# Design review: a nanobody against ribosomal protein bL21

The target was large ribosomal subunit protein bL21 from Desulfovibrionales.

Target sequence: MRYAIVESGGKQYRMEEGLSLKVDRIQAEPGTDVILDKVLMVGGENEAKAGQPYLPEASVACEVLEHGRDKKIIVFRFLRRKDSRKKQGHRQEFTRVKVKSIQA

Starting nanobody sequence: EVQLVESGGGLVQPGGSLTLSCAASGFTFSSYRMAWYRQAPGKKRELVAGITTRSSTYYMDSVKGRFTISRDNAKNSVYLQMNSLRAEDTAVYYCAAQPPLRVSRGPAEFYWGQGTLVTVSS

All structures and binding outcomes here were computed, and none was checked by experiment.

## The CDR3 loop

The first mutant combined Q to I at position 98 with A to Q at position 108, numbering sequentially along each chain. With both in place, the binder was predicted to underperform the running best, which was the starting design. Binder Q98 had grazed target strand residues D33, V34 and I35, and binder A108 had brushed target Q27. The mutant could not be placed reliably on the target, and the pair alone did not show which mutation was responsible.

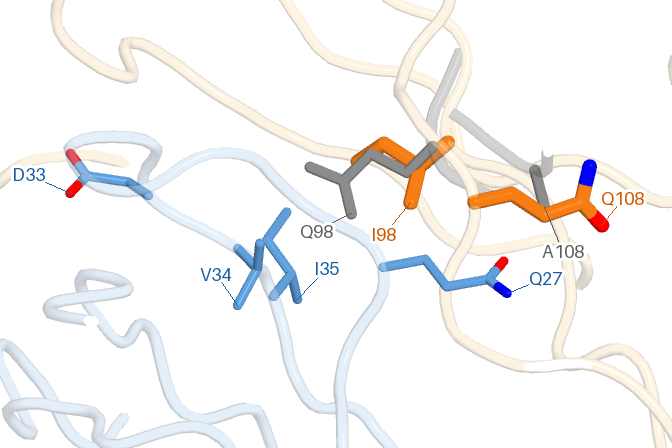
Q to I at position 98 and A to Q at position 108, with old side chains in gray, new ones in orange, and target Q27, D33, V34 and I35 in blue. Here and below, any dashes link polar atoms that lie close in one sampled model; some don't hold up in repeat predictions, and the text doesn't count them.

For Q to R at position 98, the computed verdict was an impaired binder. Glutamine's light contact with target D33, V34 and I35 gave way to an uncertain binding position. Arginine is longer and positively charged, and it may have been hard to fit against this strand despite the nearby aspartate.

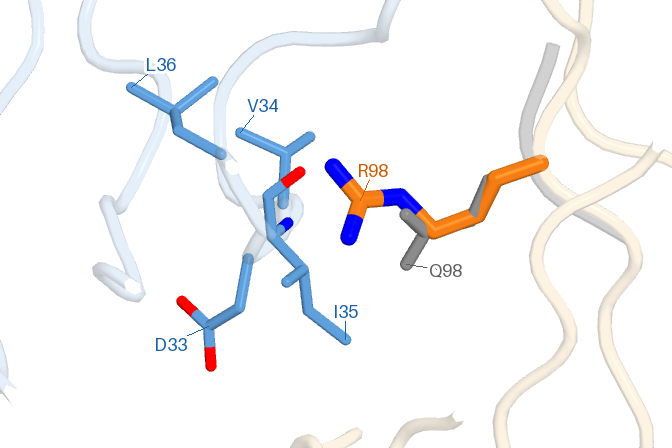
Q to R at position 98, beside target D33, V34, I35 and L36.

Relative to the running best, G to L at position 106 made the predicted interaction neither stronger nor weaker. Neither residue kept a consistent contact with the target, so the added hydrophobic side chain apparently had nothing to bury itself against. Binder R33 picked up packing against target D37 without an overall benefit, and the mutation was not kept.

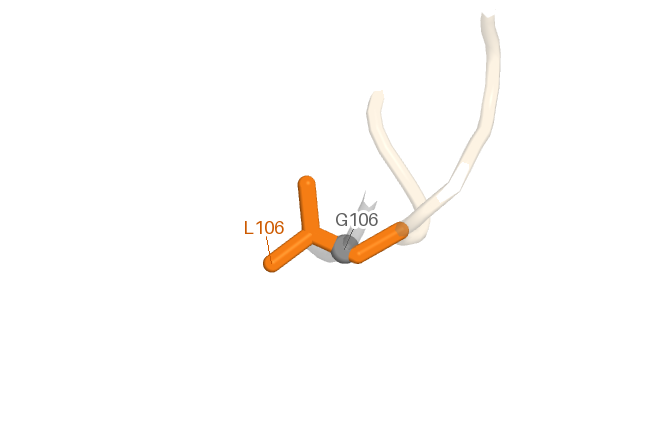
G to L at position 106, with no target residue close enough to draw.

For the mutant pairing L to Y at position 101 with F to Y at position 110, the interface was modelled to bind worse. Binder L101 had rested against target L36, and binder F110 against target A28, T32 and V34. No dependable complex emerged for the mutant. Extra bulk at 101 or a hydroxyl at either site could have disturbed this packing, but the effects were not separated.

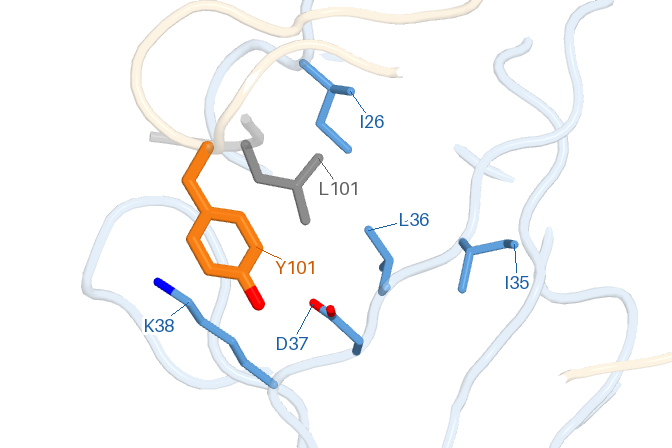
L to Y at position 101, near target I26, I35, L36, D37 and K38.

A to P at position 108 gave a predicted affinity similar to that of the running best. Alanine's glancing contact with target Q27 disappeared, and proline found no lasting partner. Elsewhere, binder R54 gained a hydrogen bond to the backbone of target D37, and binder E109 settled against target Q27. These shifts brought no net advantage, so alanine stayed.

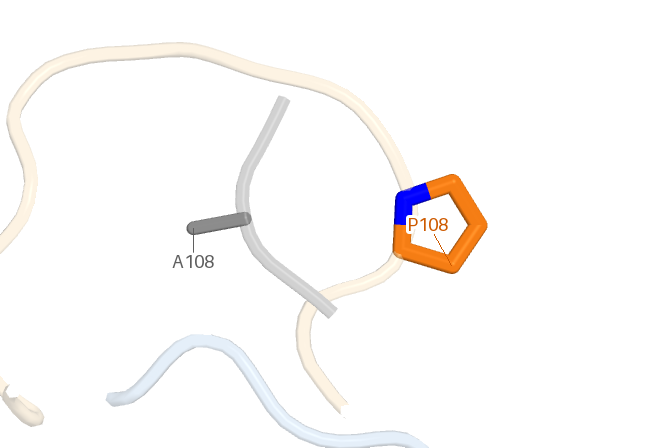
A to P at position 108, with no target residue within drawing range.

When the binder carried Q to I at position 98 alone, it was expected to bind less strongly. Glutamine had lain lightly against target D33, V34 and I35, whereas the isoleucine mutant had no well-defined placement. This mutation was therefore harmful even without the change at 108. Together with the arginine result, it suggested that the site needed glutamine's size and neutral amide.

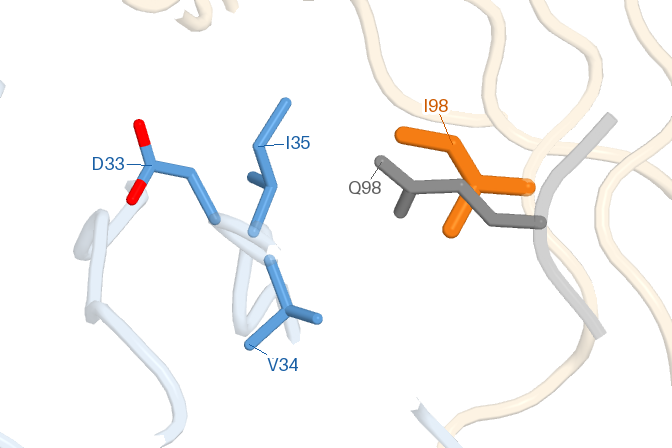
Q to I at position 98, facing target D33, V34 and I35.

With F to L at position 110 in place, the binder matched the running best in predicted binding. Phenylalanine had covered target A28, T32 and V34, while leucine met target I35 with the nanobody docked differently. Another hydrophobic residue thus seemed tolerable, although it did not reproduce the ring's contacts. Phenylalanine was retained.

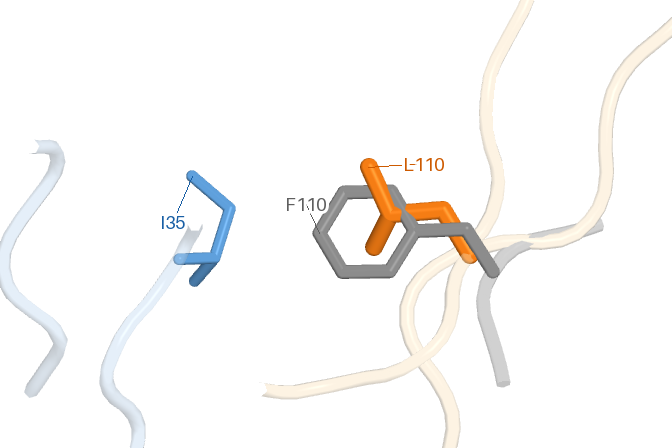
F to L at position 110, shown with target I35.

The mutant with L to F at position 101 was judged a poorer binder in the prediction. Leucine had packed against target L36, and no trustworthy arrangement was found with phenylalanine. As the earlier tyrosine mutant had also fared worse, a rigid aromatic ring probably fitted this spot badly, with or without a hydroxyl.

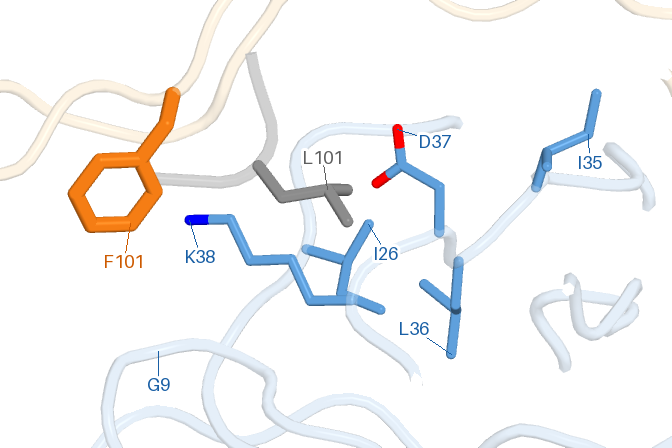
L to F at position 101, among target G9, I26, I35, L36, D37 and K38.

Compared with the running best, P to Y at position 99 plus A to H at position 108 weakened the computed interaction. Both original residues had only skimmed target Q27, and the mutant's docking was too uncertain to assign new contacts. Losing proline may have loosened CDR3, or the larger rings may have crowded it, but the contacts did not settle the cause. The starting design remained the running best.

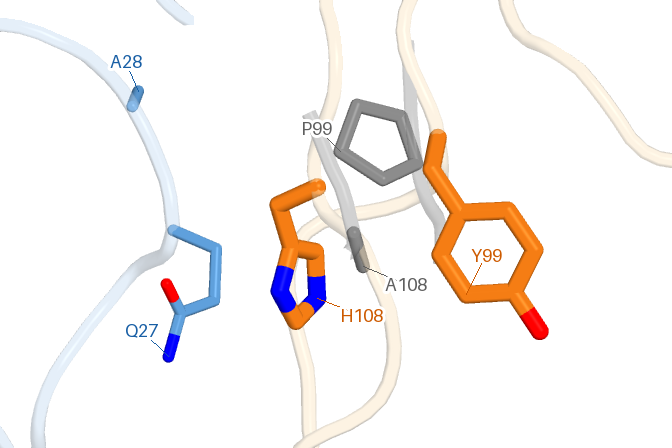
P to Y at position 99 and A to H at position 108, near target Q27 and A28.

## CDR2 and the target loop around P56

For the mutant with S to D at position 56, the interface was predicted to bind worse. Binder S56 had formed a hydrogen bond to the backbone of target P56, whereas the aspartate mutant found no clear binding position. A carboxylate cannot donate a hydrogen bond as serine's hydroxyl can, and it may also have been repelled by target E57.

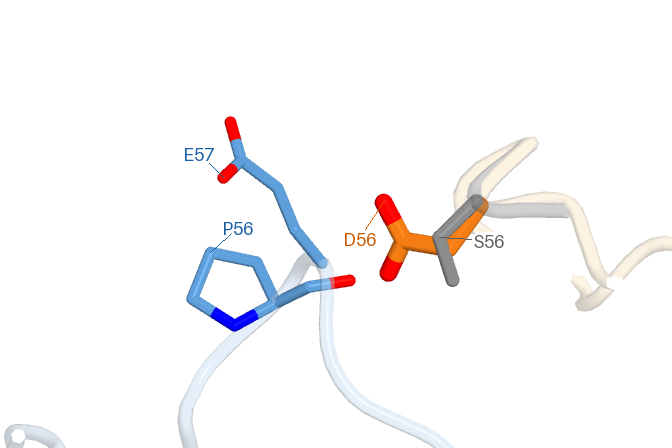
S to D at position 56, next to target P56 and E57.

S to G at position 56 raised the predicted affinity above that of the running best. Glycine held target P56 through a hydrogen bond between the two backbones. Nearby, binder R54 gained a salt bridge with target D37 and packing against target P56, while binder R33 came to rest on target D37. Removing the side chain plausibly let CDR2 seat more closely. This mutant became the running best.

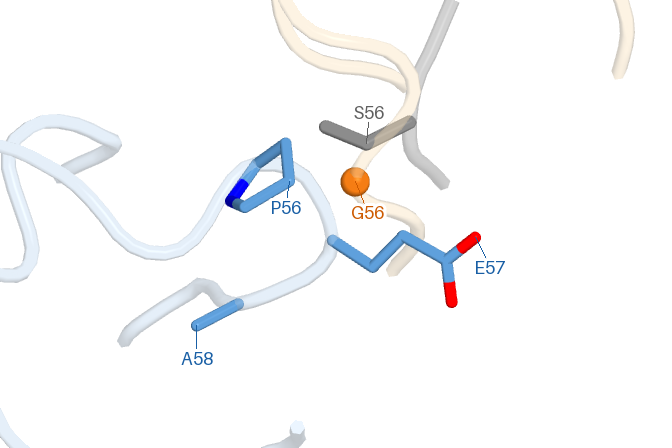
S to G at position 56, alongside target P56, E57 and A58.

## Contacts around target K38, Q103 and A28

Once the binder also carried Y to F at position 59 and L to D at position 101, it was expected to bind more strongly. Binder F59 kept the backbone hydrogen bond that tyrosine had made to target Q103. At 101, leucine's packing against target L36 was replaced by a hydrogen bond to the backbone of target G9 and a salt bridge with target K38. Binder R33 also gained a salt bridge with target D37, while binder A108 lost touch with target Q27.

A short acidic side chain suits a site offering a lysine and exposed backbone, and it might have offset binder R102, whose positive charge had sat near target K38 in the starting design. Neither mutation was tested alone, however, so the gain belonged to the pair. Both were carried forward.

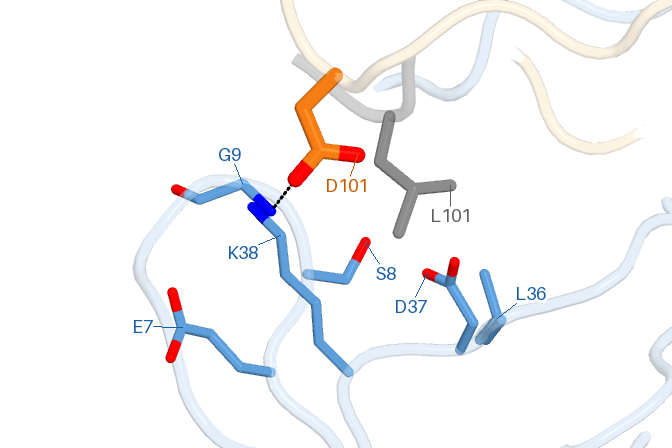
L to D at position 101, with target E7, S8, G9, L36, D37 and K38.

With F to E at position 110, the binder was predicted to fall far short of the new running best. The ring had spanned target A28, T32 and V34, but glutamate reached only A28. The likely cost was lost hydrophobic packing, compounded by placing a charge against a largely nonpolar patch.

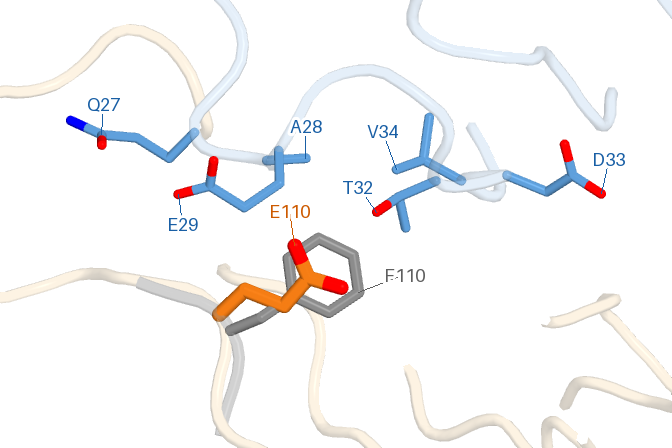
F to E at position 110, beside target Q27, A28, E29, T32, D33 and V34.

## CDR2 at target D37 and the neighbouring strands

For R to K at position 54, the modelled verdict was a severely impaired binder. Binder R54 had made a salt bridge with target D37 and lain against target Y54 and P56. The lysine mutant could not be docked with confidence, although it kept the positive charge. Arginine's reach and flat guanidinium group, which can both stack and form several hydrogen bonds, probably mattered as well.

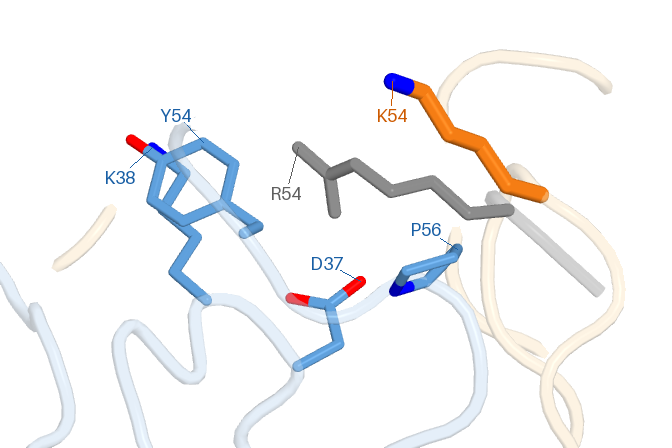
R to K at position 54, near target D37, K38, Y54 and P56.

Against the running best, T to K at position 52 made the predicted interaction far weaker. Binder T52 had packed against target D37, and the mutant yielded no reliable complex. Lysine might seem a natural partner for that aspartate, but binder R33 and R54 already engaged it. A long cationic chain may have crowded the site and repelled those arginines.

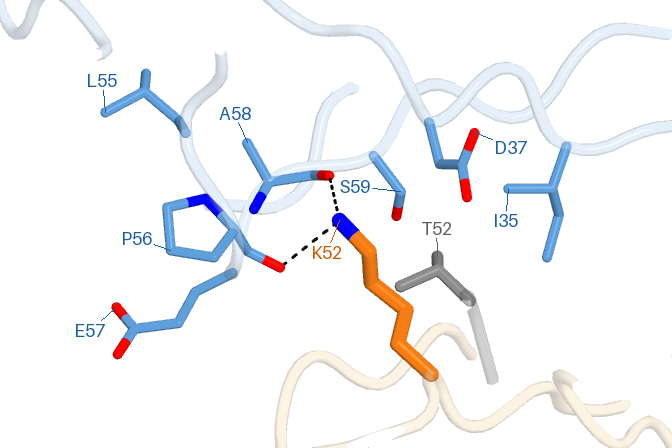
T to K at position 52, with target I35, D37 and the stretch from L55 to S59.

For the mutant combining R to E at position 54 with Q to I at position 98, the interface was computed to bind far worse. Binder R54 had paired with target D37 and packed against target Y54 and P56. By this stage binder Q98 packed against target V34 and I35 and hydrogen-bonded to the backbone of I35. The mutant's placement was unresolved. Glutamate would be expected to repel target D37, and isoleucine lacks a hydrogen-bonding side chain, so either or both could have contributed.

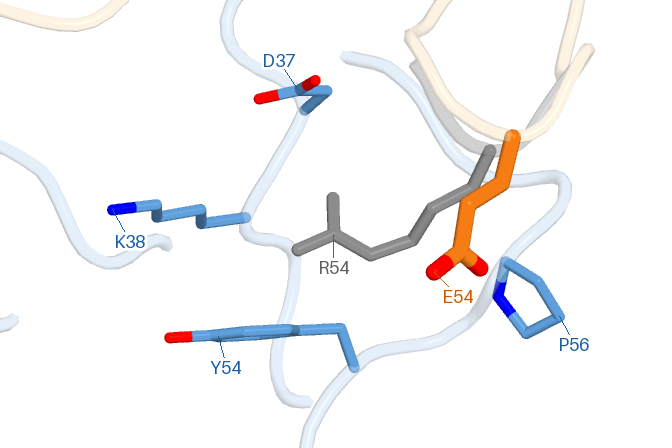
R to E at position 54, shown with target D37, K38, Y54 and P56.

Y to R at position 58 gave a higher predicted affinity than the running best. Tyrosine had rested on target A61 and Q103. Arginine kept those contacts, added packing against target I35, and formed hydrogen bonds to target S59 and S101 and to the backbone of S59. Its aliphatic stem apparently took over the ring's packing role while its polar tip reached the serines. Binder G56 lost its backbone hydrogen bond to target P56, but the mutant still became the running best.

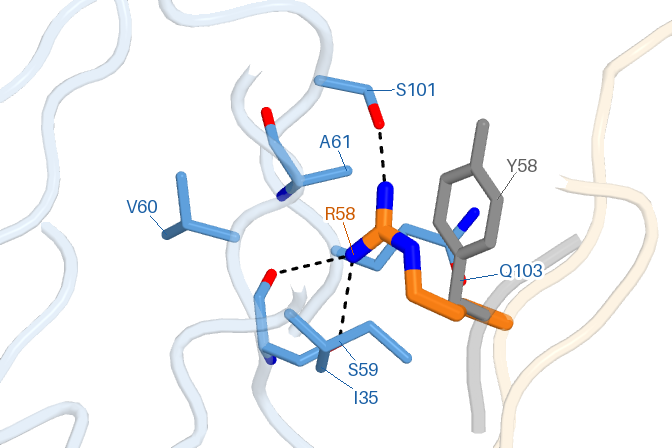
Y to R at position 58, against target I35, S59, V60, A61, S101 and Q103.

When T to Y at position 52 was introduced, the binder was expected to bind much less strongly. Threonine had sat against target D37, and no credible binding position emerged with tyrosine. Since a neutral ring and a charged lysine both did badly here, limited space was the simplest shared explanation.

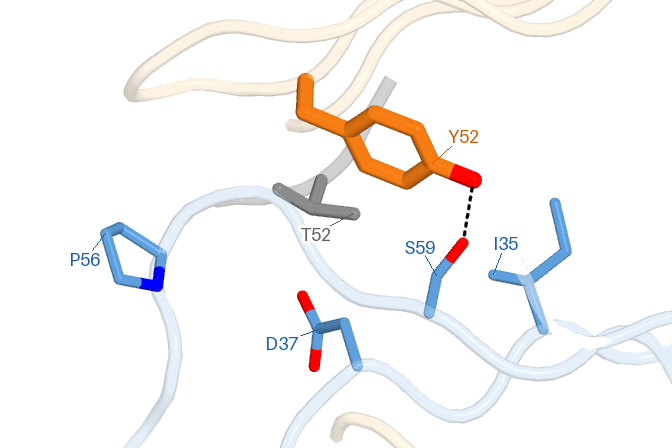
T to Y at position 52, near target I35, D37, P56 and S59.

## CDR3 at target A28 and V34

With F to R at position 110 in place, the binder was predicted to underperform the running best by a wide margin. Phenylalanine had packed against target A28 and V34. Arginine instead formed a salt bridge with target E29 and hydrogen bonds to target T32 and the backbone of target D33. Binder W112 gained a hydrogen bond to target E29, while binder R33 lost its packing against target I35. The new polar contacts, which must compete with water, apparently could not repay the lost hydrophobic burial. The mutation was dropped.

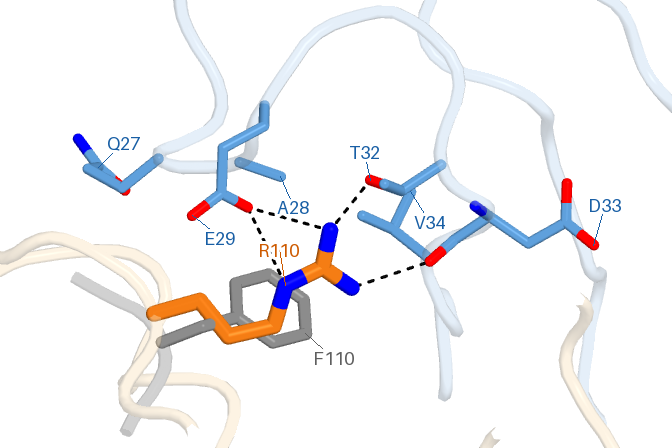
F to R at position 110, beside target Q27, A28, E29, T32, D33 and V34.

## The whole interface

The best design overall carried S to G at position 56, Y to R at position 58, Y to F at position 59 and L to D at position 101. It was predicted to bind far better than the starting design, with a confidently modelled interface.

Final nanobody sequence: EVQLVESGGGLVQPGGSLTLSCAASGFTFSSYRMAWYRQAPGKKRELVAGITTRSGTRFMDSVKGRFTISRDNAKNSVYLQMNSLRAEDTAVYYCAAQPPDRVSRGPAEFYWGQGTLVTVSS

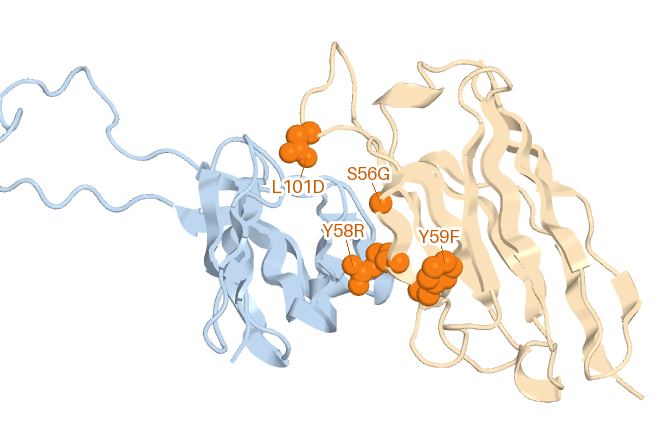
The whole final complex, with the target in pale blue, the binder in pale orange and the side chains that differ from the start as orange spheres.

The predictions favored a binder that satisfied the backbone of the target strand from D33 to I35. Binder Y37 and L47 hydrogen-bonded to target D33, and binder R33 and Q98 to the backbone of target I35. Glutamine was preferred at 98 even when its contacts looked slight. Binder K44 added a framework salt bridge with target E63.

Around target D37, the favored arrangement used a salt bridge from binder R33, a hydrogen bond from binder T53 and a compact threonine at 52. Arginine was preferred at 54, where it still packed against target Y54 and P56 in the final model, although its earlier salt bridge was no longer evident. Glycine suited position 56, and arginine at 58 combined packing with hydrogen bonds to the target's serines. Aspartate at 101 complemented target K38, though its benefit was seen only together with phenylalanine at 59. Position 110 called for a hydrophobic side chain, with phenylalanine covering target A28 and V34.

The predictions argued against large side chains at binder position 52, lysine in place of arginine at 54, aspartate at 56, isoleucine or arginine at 98, an aromatic ring at 101, and a charge of either sign at 110, even one that made new polar contacts.